The target is an ATP-binding protein.

Target sequence: MTDILASRSYRGLATESAVDAVHNELDSLWGELPLVQDMDQMTFTTAVIESTSNIVKHAEPAGEDPLEISVDLEVRPSQLRARLSAYHAKPPYGSMEPRTPDQDAESGRGLALIQALVTTVTFERQDATNTWVLSRTSQD

Starting minibinder sequence: LKNMFGNPQFLEKGFSEDEVIDVMHKQAMERVRRAEEKGDLKEAEELRKAFKKLKKEFKEIFA

Folding the sequences together gives this model.
């Protein structure tokens, strides 16, 4: 687990500026690792940006502290991994819930699409922090 | 990085290839727009070419 080829991280208020910043981090990451196949770059970028956007659009503050988001990106020889945390947030609902039967979110968007773009999605809530881990793994 | 593309879970979850391509196209065009705003027209053109190639490869694999 020490074979990280590249990593990026971002933390800030959960606003549209965060989505823009995460785009910048992904652009930078792909610039550092041009050997990552275009399909993998595109599917992972889509999953991370859609996840970030869903948090910014739908997360609700749990109290008086402002909503914050962090996004940590790691690339390993056989794995792309993103860890997204929403701080000071209520438990997720609707499109942000793992494996939700609710279809109120746009078809092809929300968490269901994200789960279709990556190998695994795990979710953990601790205190007022919601954390999703997205992972795409190589078949070889 | 090895063949990550070979794990197409989106088909198993009932998404059509066109639906997935549309979402990826949105993100590809956002990357192009961002490169153009920075004045990096070479990068923007390279990104357009990469998406066209990716779309072709995607359809060939899942056609």
């Amino acid at each position: 687990m020490t074979d990280i080829l590249a990593s990026r991280s971002y933390r800030g208020l959960a606003t549209e500026s965060a989505v823009d910043a995460v785009h910048n981090e992904l652009d930078s990451l792909w610039g550092e690792l041009p050997l990552v196949q275009d399909m993998d770059q595109m599917t992972f970028t889509t999953a991370v940006i859609e996840s970030t956007s869903n948090i910014v659009k739908h997360a609700e503050p749990a109290g008086e502290d402002p909503l914050e988001i962090s996004v940590d990106l790691e690339v390993r020889p056989s794995q792309l991994r993103a860890r997204l945390s929403a701080y000071h947030a209520k438990p997720p609902y609707g499109s942000m819930e793992p494996r939700t039967p609710d279809q109120d979110a746009e078809s092809g968007r929300g968490l269901a699409l994200i789960q279709a773009l990556v190998t695994t999605v795990t979710f953990e809530r601790q205190d007022a922090t919601n954390t999703w881990v997205l992972s795409r793994t190589s078949q070889d | 990085l090895k063949n990550m593309f070979g794990n197409p879970q989106f088909l198993e979850k009932g998404f059509s290839e066109d639906e997935v391509i549309d979402v990826m196209h949105k993100q590809a065009m956002e990357r192009v727009r961002r490169a153009e705003e920075k004045g990096d027209l070479k990068e923007a053109e390279e990104l357009r070419k990469a998406f066209k190639k990716l779309k072709k490869e995607f359809k060939e694999i899942f056609a």

The structures and binding effects described here, however plausible, are computed predictions and have not been measured.

## Glycine 6 to serine

The interaction between the target and the glycine 6 to serine variant is predicted to be essentially unaffected. Serine adds a small hydroxyl side chain to a binder loop and restricts its backbone. Neither sequence can be placed reliably on the target, so there are no contacts to compare. The starting design remains the reference, the best design so far.

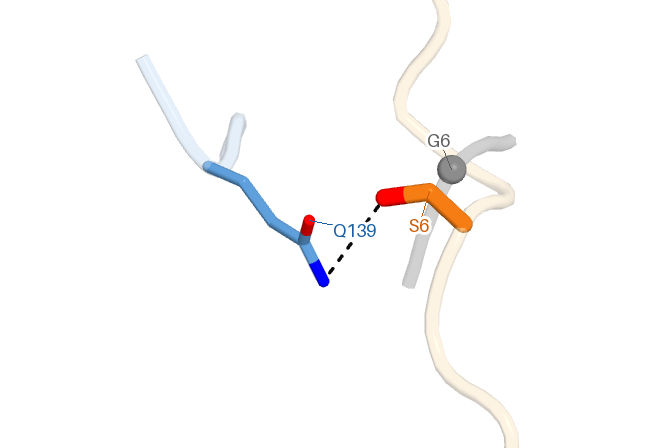
Glycine 6 to serine, with the old residue in gray, the new one in orange and target Gln139 in blue. Only one of the repeated predictions is pictured each time, with dashes for its possible hydrogen bonds; only those that persist from model to model count as bonds in the text.

## Glycine 6 to tyrosine

Given glycine 6 to tyrosine, predicted binding stays about level. An aromatic ring offers much more surface to bury than serine does, but the binder still has no well-defined position on the target. Gly6 stays.

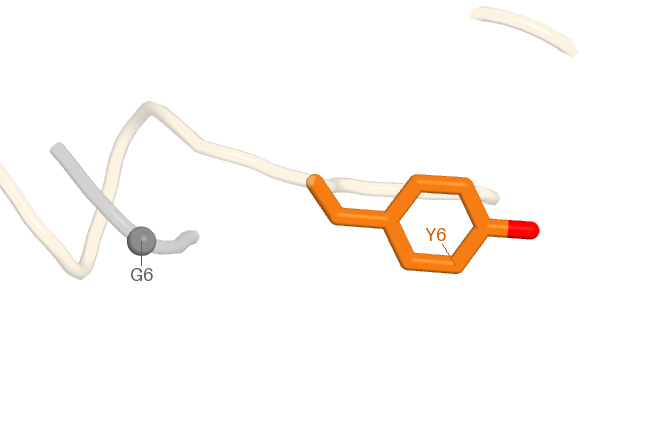
Glycine 6 to tyrosine, with the old binder laid onto the new pose and no target residue close enough to draw.

## Glutamine 9 to tyrosine

Glutamine 9 to tyrosine yields a binder predicted to be roughly equivalent to the reference. Trading a flexible amide for a ring further along the same loop leaves the docking uncertain, and the substitution is not kept.

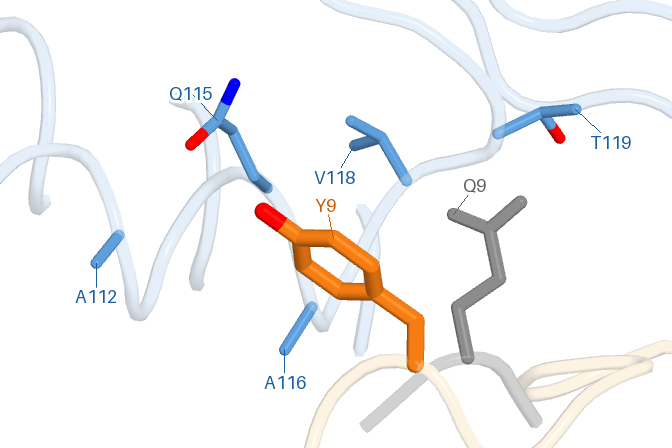
Glutamine 9 to tyrosine, with target Ala112, Gln115, Ala116, Val118 and Thr119.

## Leucine 54 to valine

Versus the reference, the leucine 54 to valine variant is predicted to be the stronger binder. The complex now has a well-defined arrangement, in which Val54, on the binder's second helix, rests against target Asp38, Met39 and Met42.

Valine keeps the hydrophobic character that suits the methionines but is shorter than leucine, which may let the helices approach more closely. That is an inference, since there is no reliable picture of what Leu54 does. This variant becomes the reference.

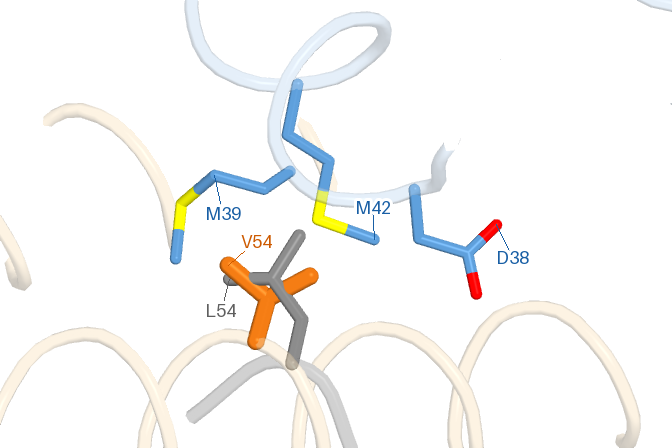
Leucine 54 to valine, with target Asp38, Met39 and Met42.

## Arginine 34 to histidine

Once arginine 34 is changed to histidine, the modelled interaction is undermined. Arg34, on the binder's first helix, forms salt bridges with target Asp20 and Asp27, lies against His23 and Asn24, and hydrogen bonds to Asn24. Histidine keeps only the hydrogen bond, probably because it is short and mostly uncharged.

Neighbouring contacts go too, including those of binder Gln27 and Glu30 with target His23. A new salt bridge from binder Lys53 to target Asp38 does not compensate, and Arg34 stays.

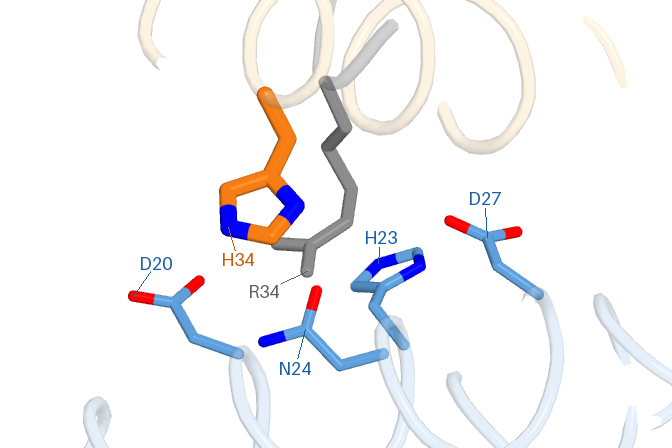
Arginine 34 to histidine, with target Asp20, His23, Asn24 and Asp27.

## Arginine 34 to glutamine

The binder is altered by arginine 34 to glutamine, and its predicted grip loosens. The neutral amide hydrogen bonds to target Asp20 but cannot form salt bridges. The first helix also trades contacts: binder Arg31 takes over from Glu30 against target His23, and binder Val23 leaves target Thr46. As with histidine, hydrogen bonding alone seems a poor substitute for positive charge at this acidic patch. The reference stands.

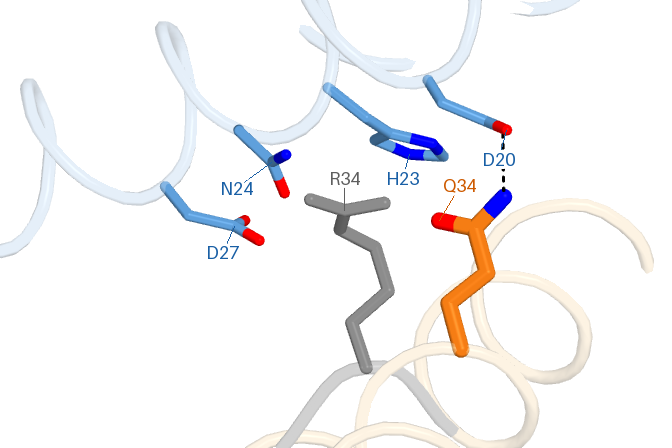
Arginine 34 to glutamine, with target Asp20, His23, Asn24 and Asp27.

## Lysine 38 to valine

The computed interaction between the target and the lysine 38 to valine variant is largely unaffected. Binder Lys38, a helical turn beyond Arg34, only grazes target Asn24, and valine makes no lasting contact. Positive charge appears dispensable here, where it has no acidic partner. The substitution is not carried forward.

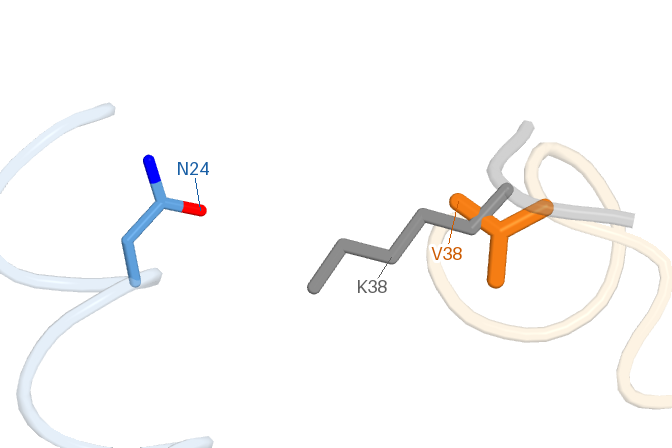
Lysine 38 to valine, with target Asn24.

## Arginine 34 to serine

With arginine 34 changed to serine, predicted binding drops sharply, and the binder can no longer be docked with confidence. Serine has neither the reach nor the charge to bridge target Asp20 and Asp27, and offers little surface to His23. This suggests that the arginine helps fix the orientation of the whole binder, and it is retained.

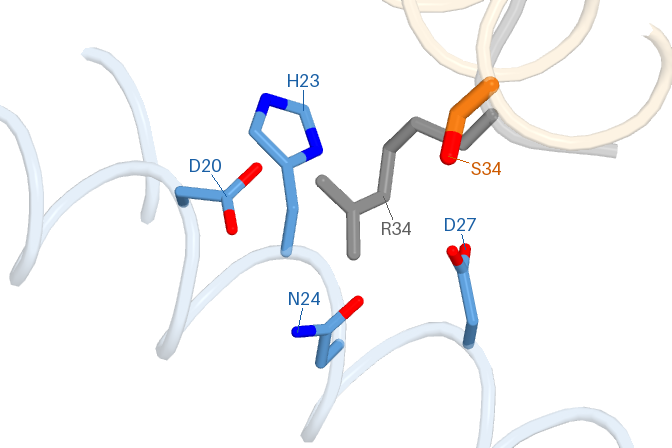
Arginine 34 to serine, with the variant laid onto the earlier design's pose beside target Asp20, His23, Asn24 and Asp27.

## Phenylalanine 5 to methionine

Phenylalanine 5 to methionine gives a binder expected to be about as good as the reference. In the binder's N-terminal loop, Phe5 sits against target Met39 and Thr43, whereas methionine only brushes Met39. The lost packing has no evident cost, so this placement of the ring may contribute little. Phe5 stays.

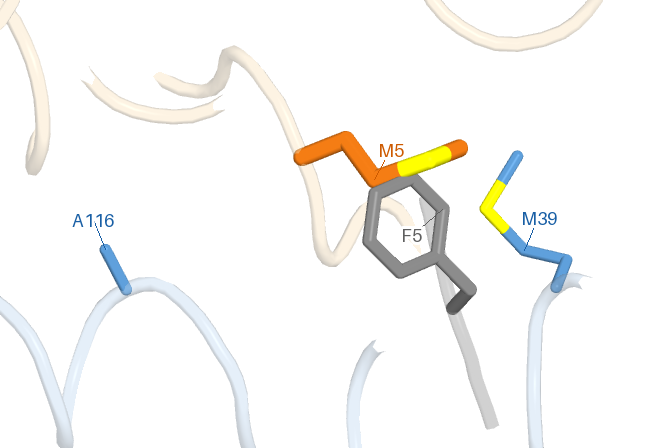
Phenylalanine 5 to methionine, with the old binder laid onto the new pose beside target Met39 and Ala116.

## Alanine 63 to glutamine

Against the reference, the alanine 63 to glutamine variant is predicted to bind about equally well. This is the binder's last residue, and neither side chain engages the target consistently. Binder Met24 picks up packing with target Met42, to no clear benefit, and the reference is unchanged.

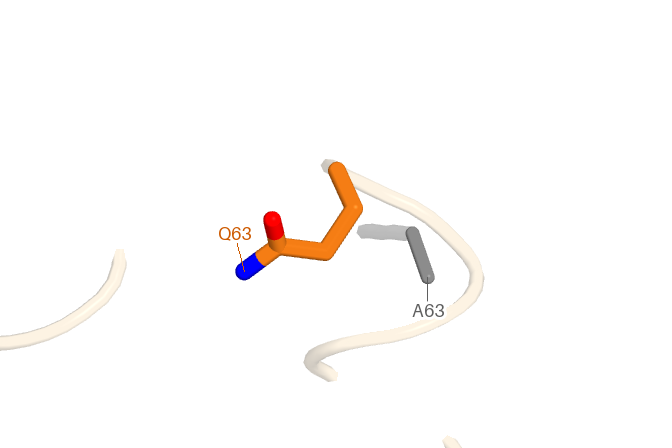
Alanine 63 to glutamine, with no target residue close enough to draw.

## Asparagine 3 to glutamine

Once asparagine 3 is changed to glutamine, the modelled interaction is more or less preserved. The loop asparagine skims target Thr137, Gln139 and Asp140, and the longer amide is just as loosely associated with Ser138.

Elsewhere, binder Glu19 loses its salt bridge to target Arg109, while binder Val23 gains packing with that arginine. The bridge can apparently go without a net penalty. Asn3 is kept.

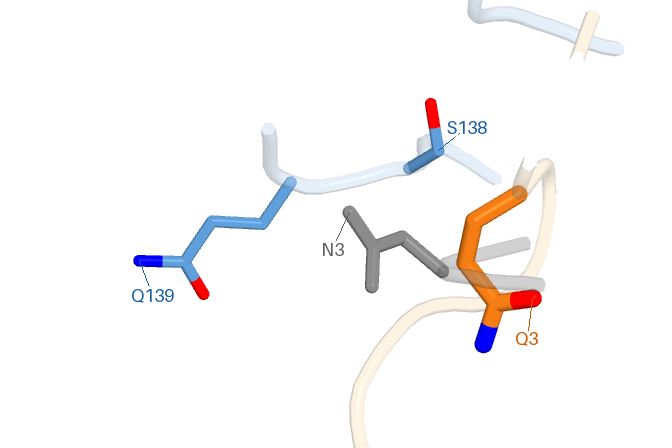
Asparagine 3 to glutamine, with target Ser138 and Gln139.

## Glutamine 9 to tryptophan

Altering the binder by glutamine 9 to tryptophan leaves its predicted grip much as it is. Gln9 makes only glancing contact with target Gln115, Ala116, Val118 and Thr119, and tryptophan merely grazes Gln115 and Ala116. The large ring seems to find no pocket from this loop position and is not adopted.

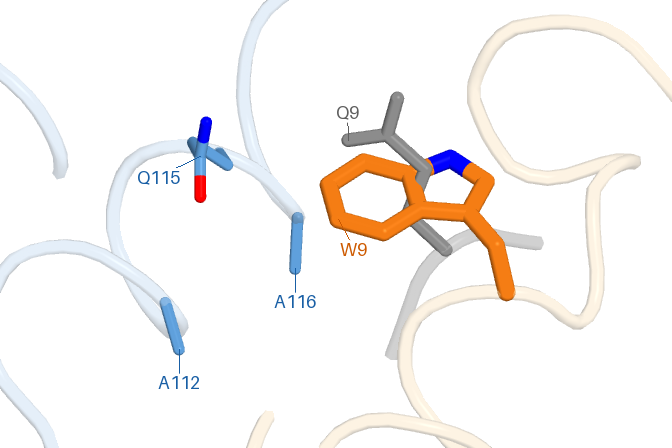
Glutamine 9 to tryptophan, with the old binder laid onto the new pose beside target Ala112, Gln115 and Ala116.

## Leucine 47 to histidine

The target's interaction with the leucine 47 to histidine variant is predicted to be little affected. Leu47, on the binder's second helix, just reaches target Met42, and histidine has no steady partner. Among the changes elsewhere, binder Lys53 gains a salt bridge to target Asp38 and binder Gln27 loses its hydrogen bond to target His23. These shifts may offset one another, and Leu47 stays.

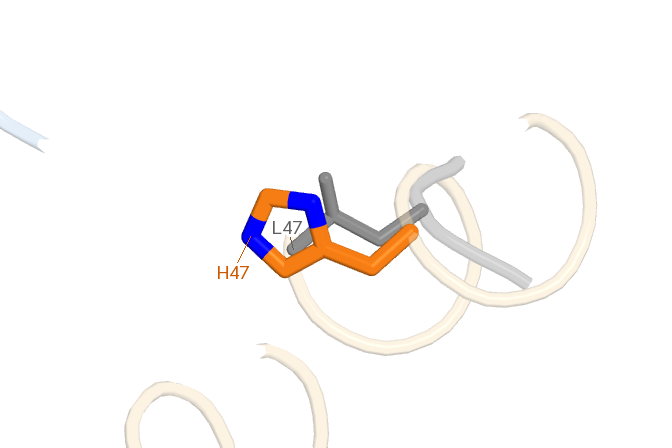
Leucine 47 to histidine, with no target residue near enough to show.

## Leucine 1 to threonine

Given leucine 1 to threonine, computed binding stays roughly level. The binder's first residue exchanges faint contact with target Gln37, Asp40 and Pro77 for faint contact with Gln139, while binder Phe5 gains packing against target Arg136. A terminus so lightly engaged probably has little preference between hydrophobic and polar side chains. The reference holds.

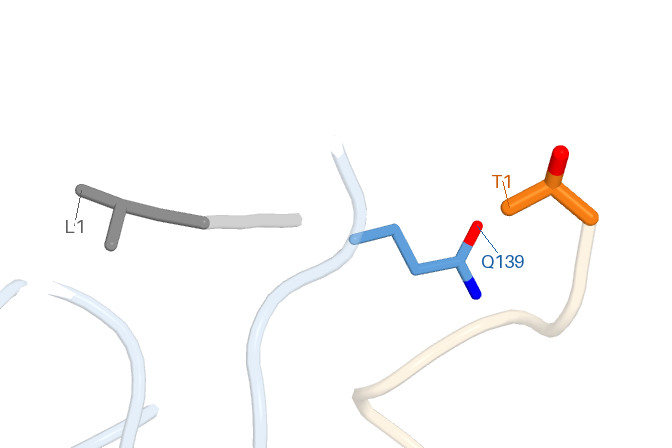
Leucine 1 to threonine, with the old binder laid onto the new pose beside target Gln139.

## Phenylalanine 58 to isoleucine

Phenylalanine 58 to isoleucine yields a binder predicted to be tighter. Phe58, a turn beyond Val54 on the second helix, presses against target Met39, which the smaller isoleucine hardly reaches. Binder Phe5 also leaves Met39 and settles against target Asp40, Ser78 and Gln79, while binder Phe15 and Glu19 lose their contacts with target Arg109.

Direct contact at position 58 diminishes, so the gain is probably indirect: removing the ring may let the N-terminal loop seat differently. Ile58 joins Val54 in the new reference.

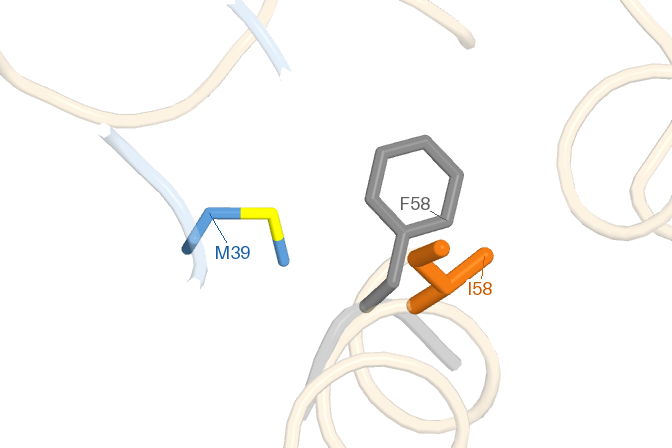
Phenylalanine 58 to isoleucine, with target Met39.

## Phenylalanine 10 to tyrosine

Versus this reference, the phenylalanine 10 to tyrosine variant is expected to be a comparable binder. Loop residue Phe10 lies against target Leu117, whereas tyrosine only skims Ala116, perhaps because its hydroxyl is less suited to a nonpolar surface. Gains elsewhere, such as the salt bridge from binder Glu19 to target Arg109, come with losses, such as the packing of binder Arg31 with target Trp30. Phe10 is retained.

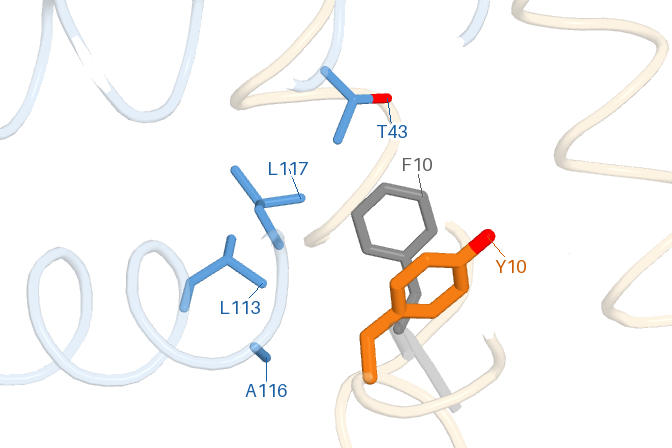
Phenylalanine 10 to tyrosine, with target Thr43, Leu113, Ala116 and Leu117.

## Glutamate 19 to serine

Once glutamate 19 is changed to serine, the predicted interaction is severely undermined. Glu19, early in the binder's first helix, has no persistent target contact in the reference. Serine hydrogen bonds to target Glu50, but with the binder docked differently.

The contacts do not explain so large a loss, since the bridge to target Arg109 comes and goes in other variants without such a cost. Glutamate might stabilize the start of the helix or disfavor the other arrangement through its charge. It stays.

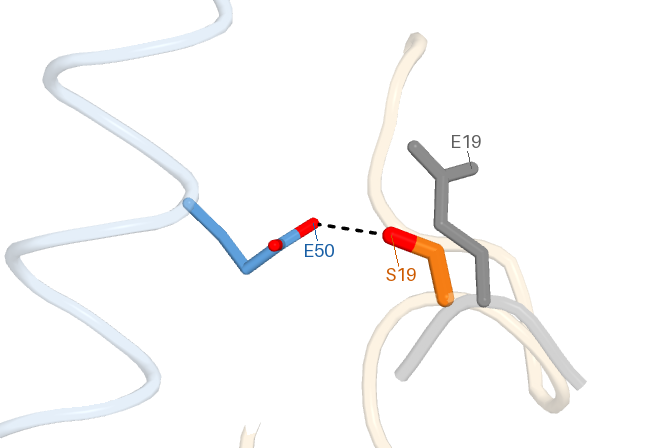
Glutamate 19 to serine, with the old binder laid onto the new pose beside target Glu50.

## Arginine 34 to serine, alongside Ile58

The binder, now carrying Ile58, is altered by arginine 34 to serine, and its modelled grip loosens. Serine keeps none of the arginine's contacts with target Asp20, His23, Asn24 and Asp27, and binder Arg31 lets go of target Trp30 and Gln41.

This time the binder still docks, with its Phe15 and Glu19 returning to target Arg109. The penalty is clear but smaller than before, perhaps because the rest of the interface is more secure. Arg34 is kept.

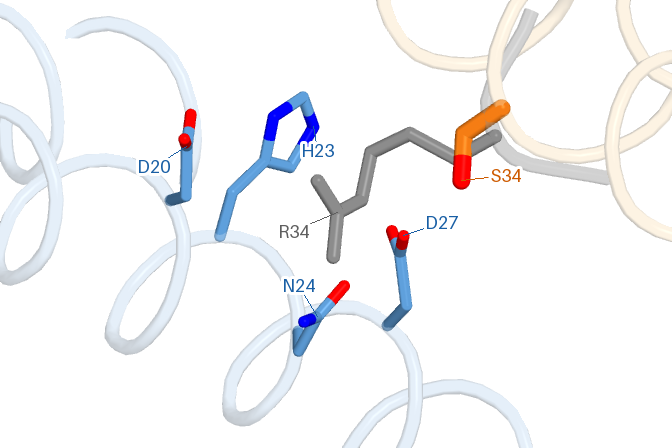
Arginine 34 to serine, shown with target Asp20, His23, Asn24 and Asp27.

## Glutamine 27 to threonine

The interaction between the target and the glutamine 27 to threonine variant is predicted to benefit greatly. Gln27, midway along the binder's first helix, lies against target Thr46 and Ile49. Threonine instead nestles against Thr45 and hydrogen bonds to Thr46. Its methyl and hydroxyl sit close to the backbone, which plausibly allows a snug fit to these small, partly polar residues.

The binder's loop adjusts too. Phe5 gains packing with target Val36 and a backbone hydrogen bond with Thr137, and binder Gln9 bonds to the backbone of target Gln115. Some contacts are lost, including a salt bridge from binder Arg31 to target Asp27. Thr27 is carried forward.

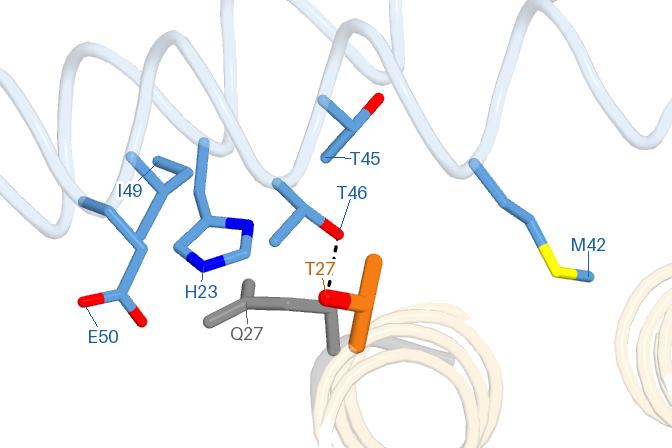
Glutamine 27 to threonine, with target His23, Met42, Thr45, Thr46, Ile49 and Glu50.

## What the target wants

The best design combines leucine 54 to valine, phenylalanine 58 to isoleucine and glutamine 27 to threonine. It is predicted to bind far better than the start, with a confidently modelled interface.

Final sequence: LKNMFGNPQFLEKGFSEDEVIDVMHKTAMERVRRAEEKGDLKEAEELRKAFKKVKKEIKEIFA

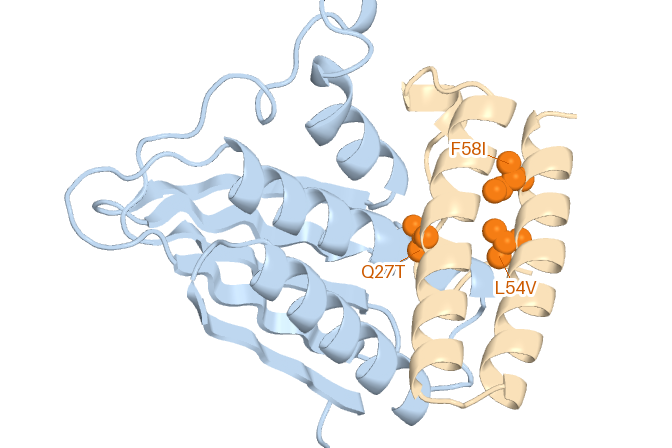
The final complex, with the target pale blue, the binder pale orange and side chains that differ from the start as orange spheres.

The predictions favor compact side chains facing the target helix that runs from Asp38 through Thr46. On the binder, that means threonine at 27 for packing and hydrogen bonding, and the branched hydrophobics valine at 54 and isoleucine at 58. The larger originals fare worse at each position. Binder Met24, Ala28 and Phe51 complete the nonpolar surface around target Met42, though their roles are untested by substitution.

At the target's acidic Asp20 and Asp27, the predictions favor the long, positively charged side chain of binder Arg34. In the binder's loop, Phe5 sits near target Val36 and Leu80, while Phe10 and Phe15 cover the patch around target Leu113 and Leu117. Added aromatic bulk at 6 or 9 brings no predicted gain, nor do the changes tried at the termini.

The substitutions to avoid are histidine, glutamine or serine at 34, and serine at 19, where glutamate is favored even though its salt bridge to target Arg109 is present in only some of the modelled complexes.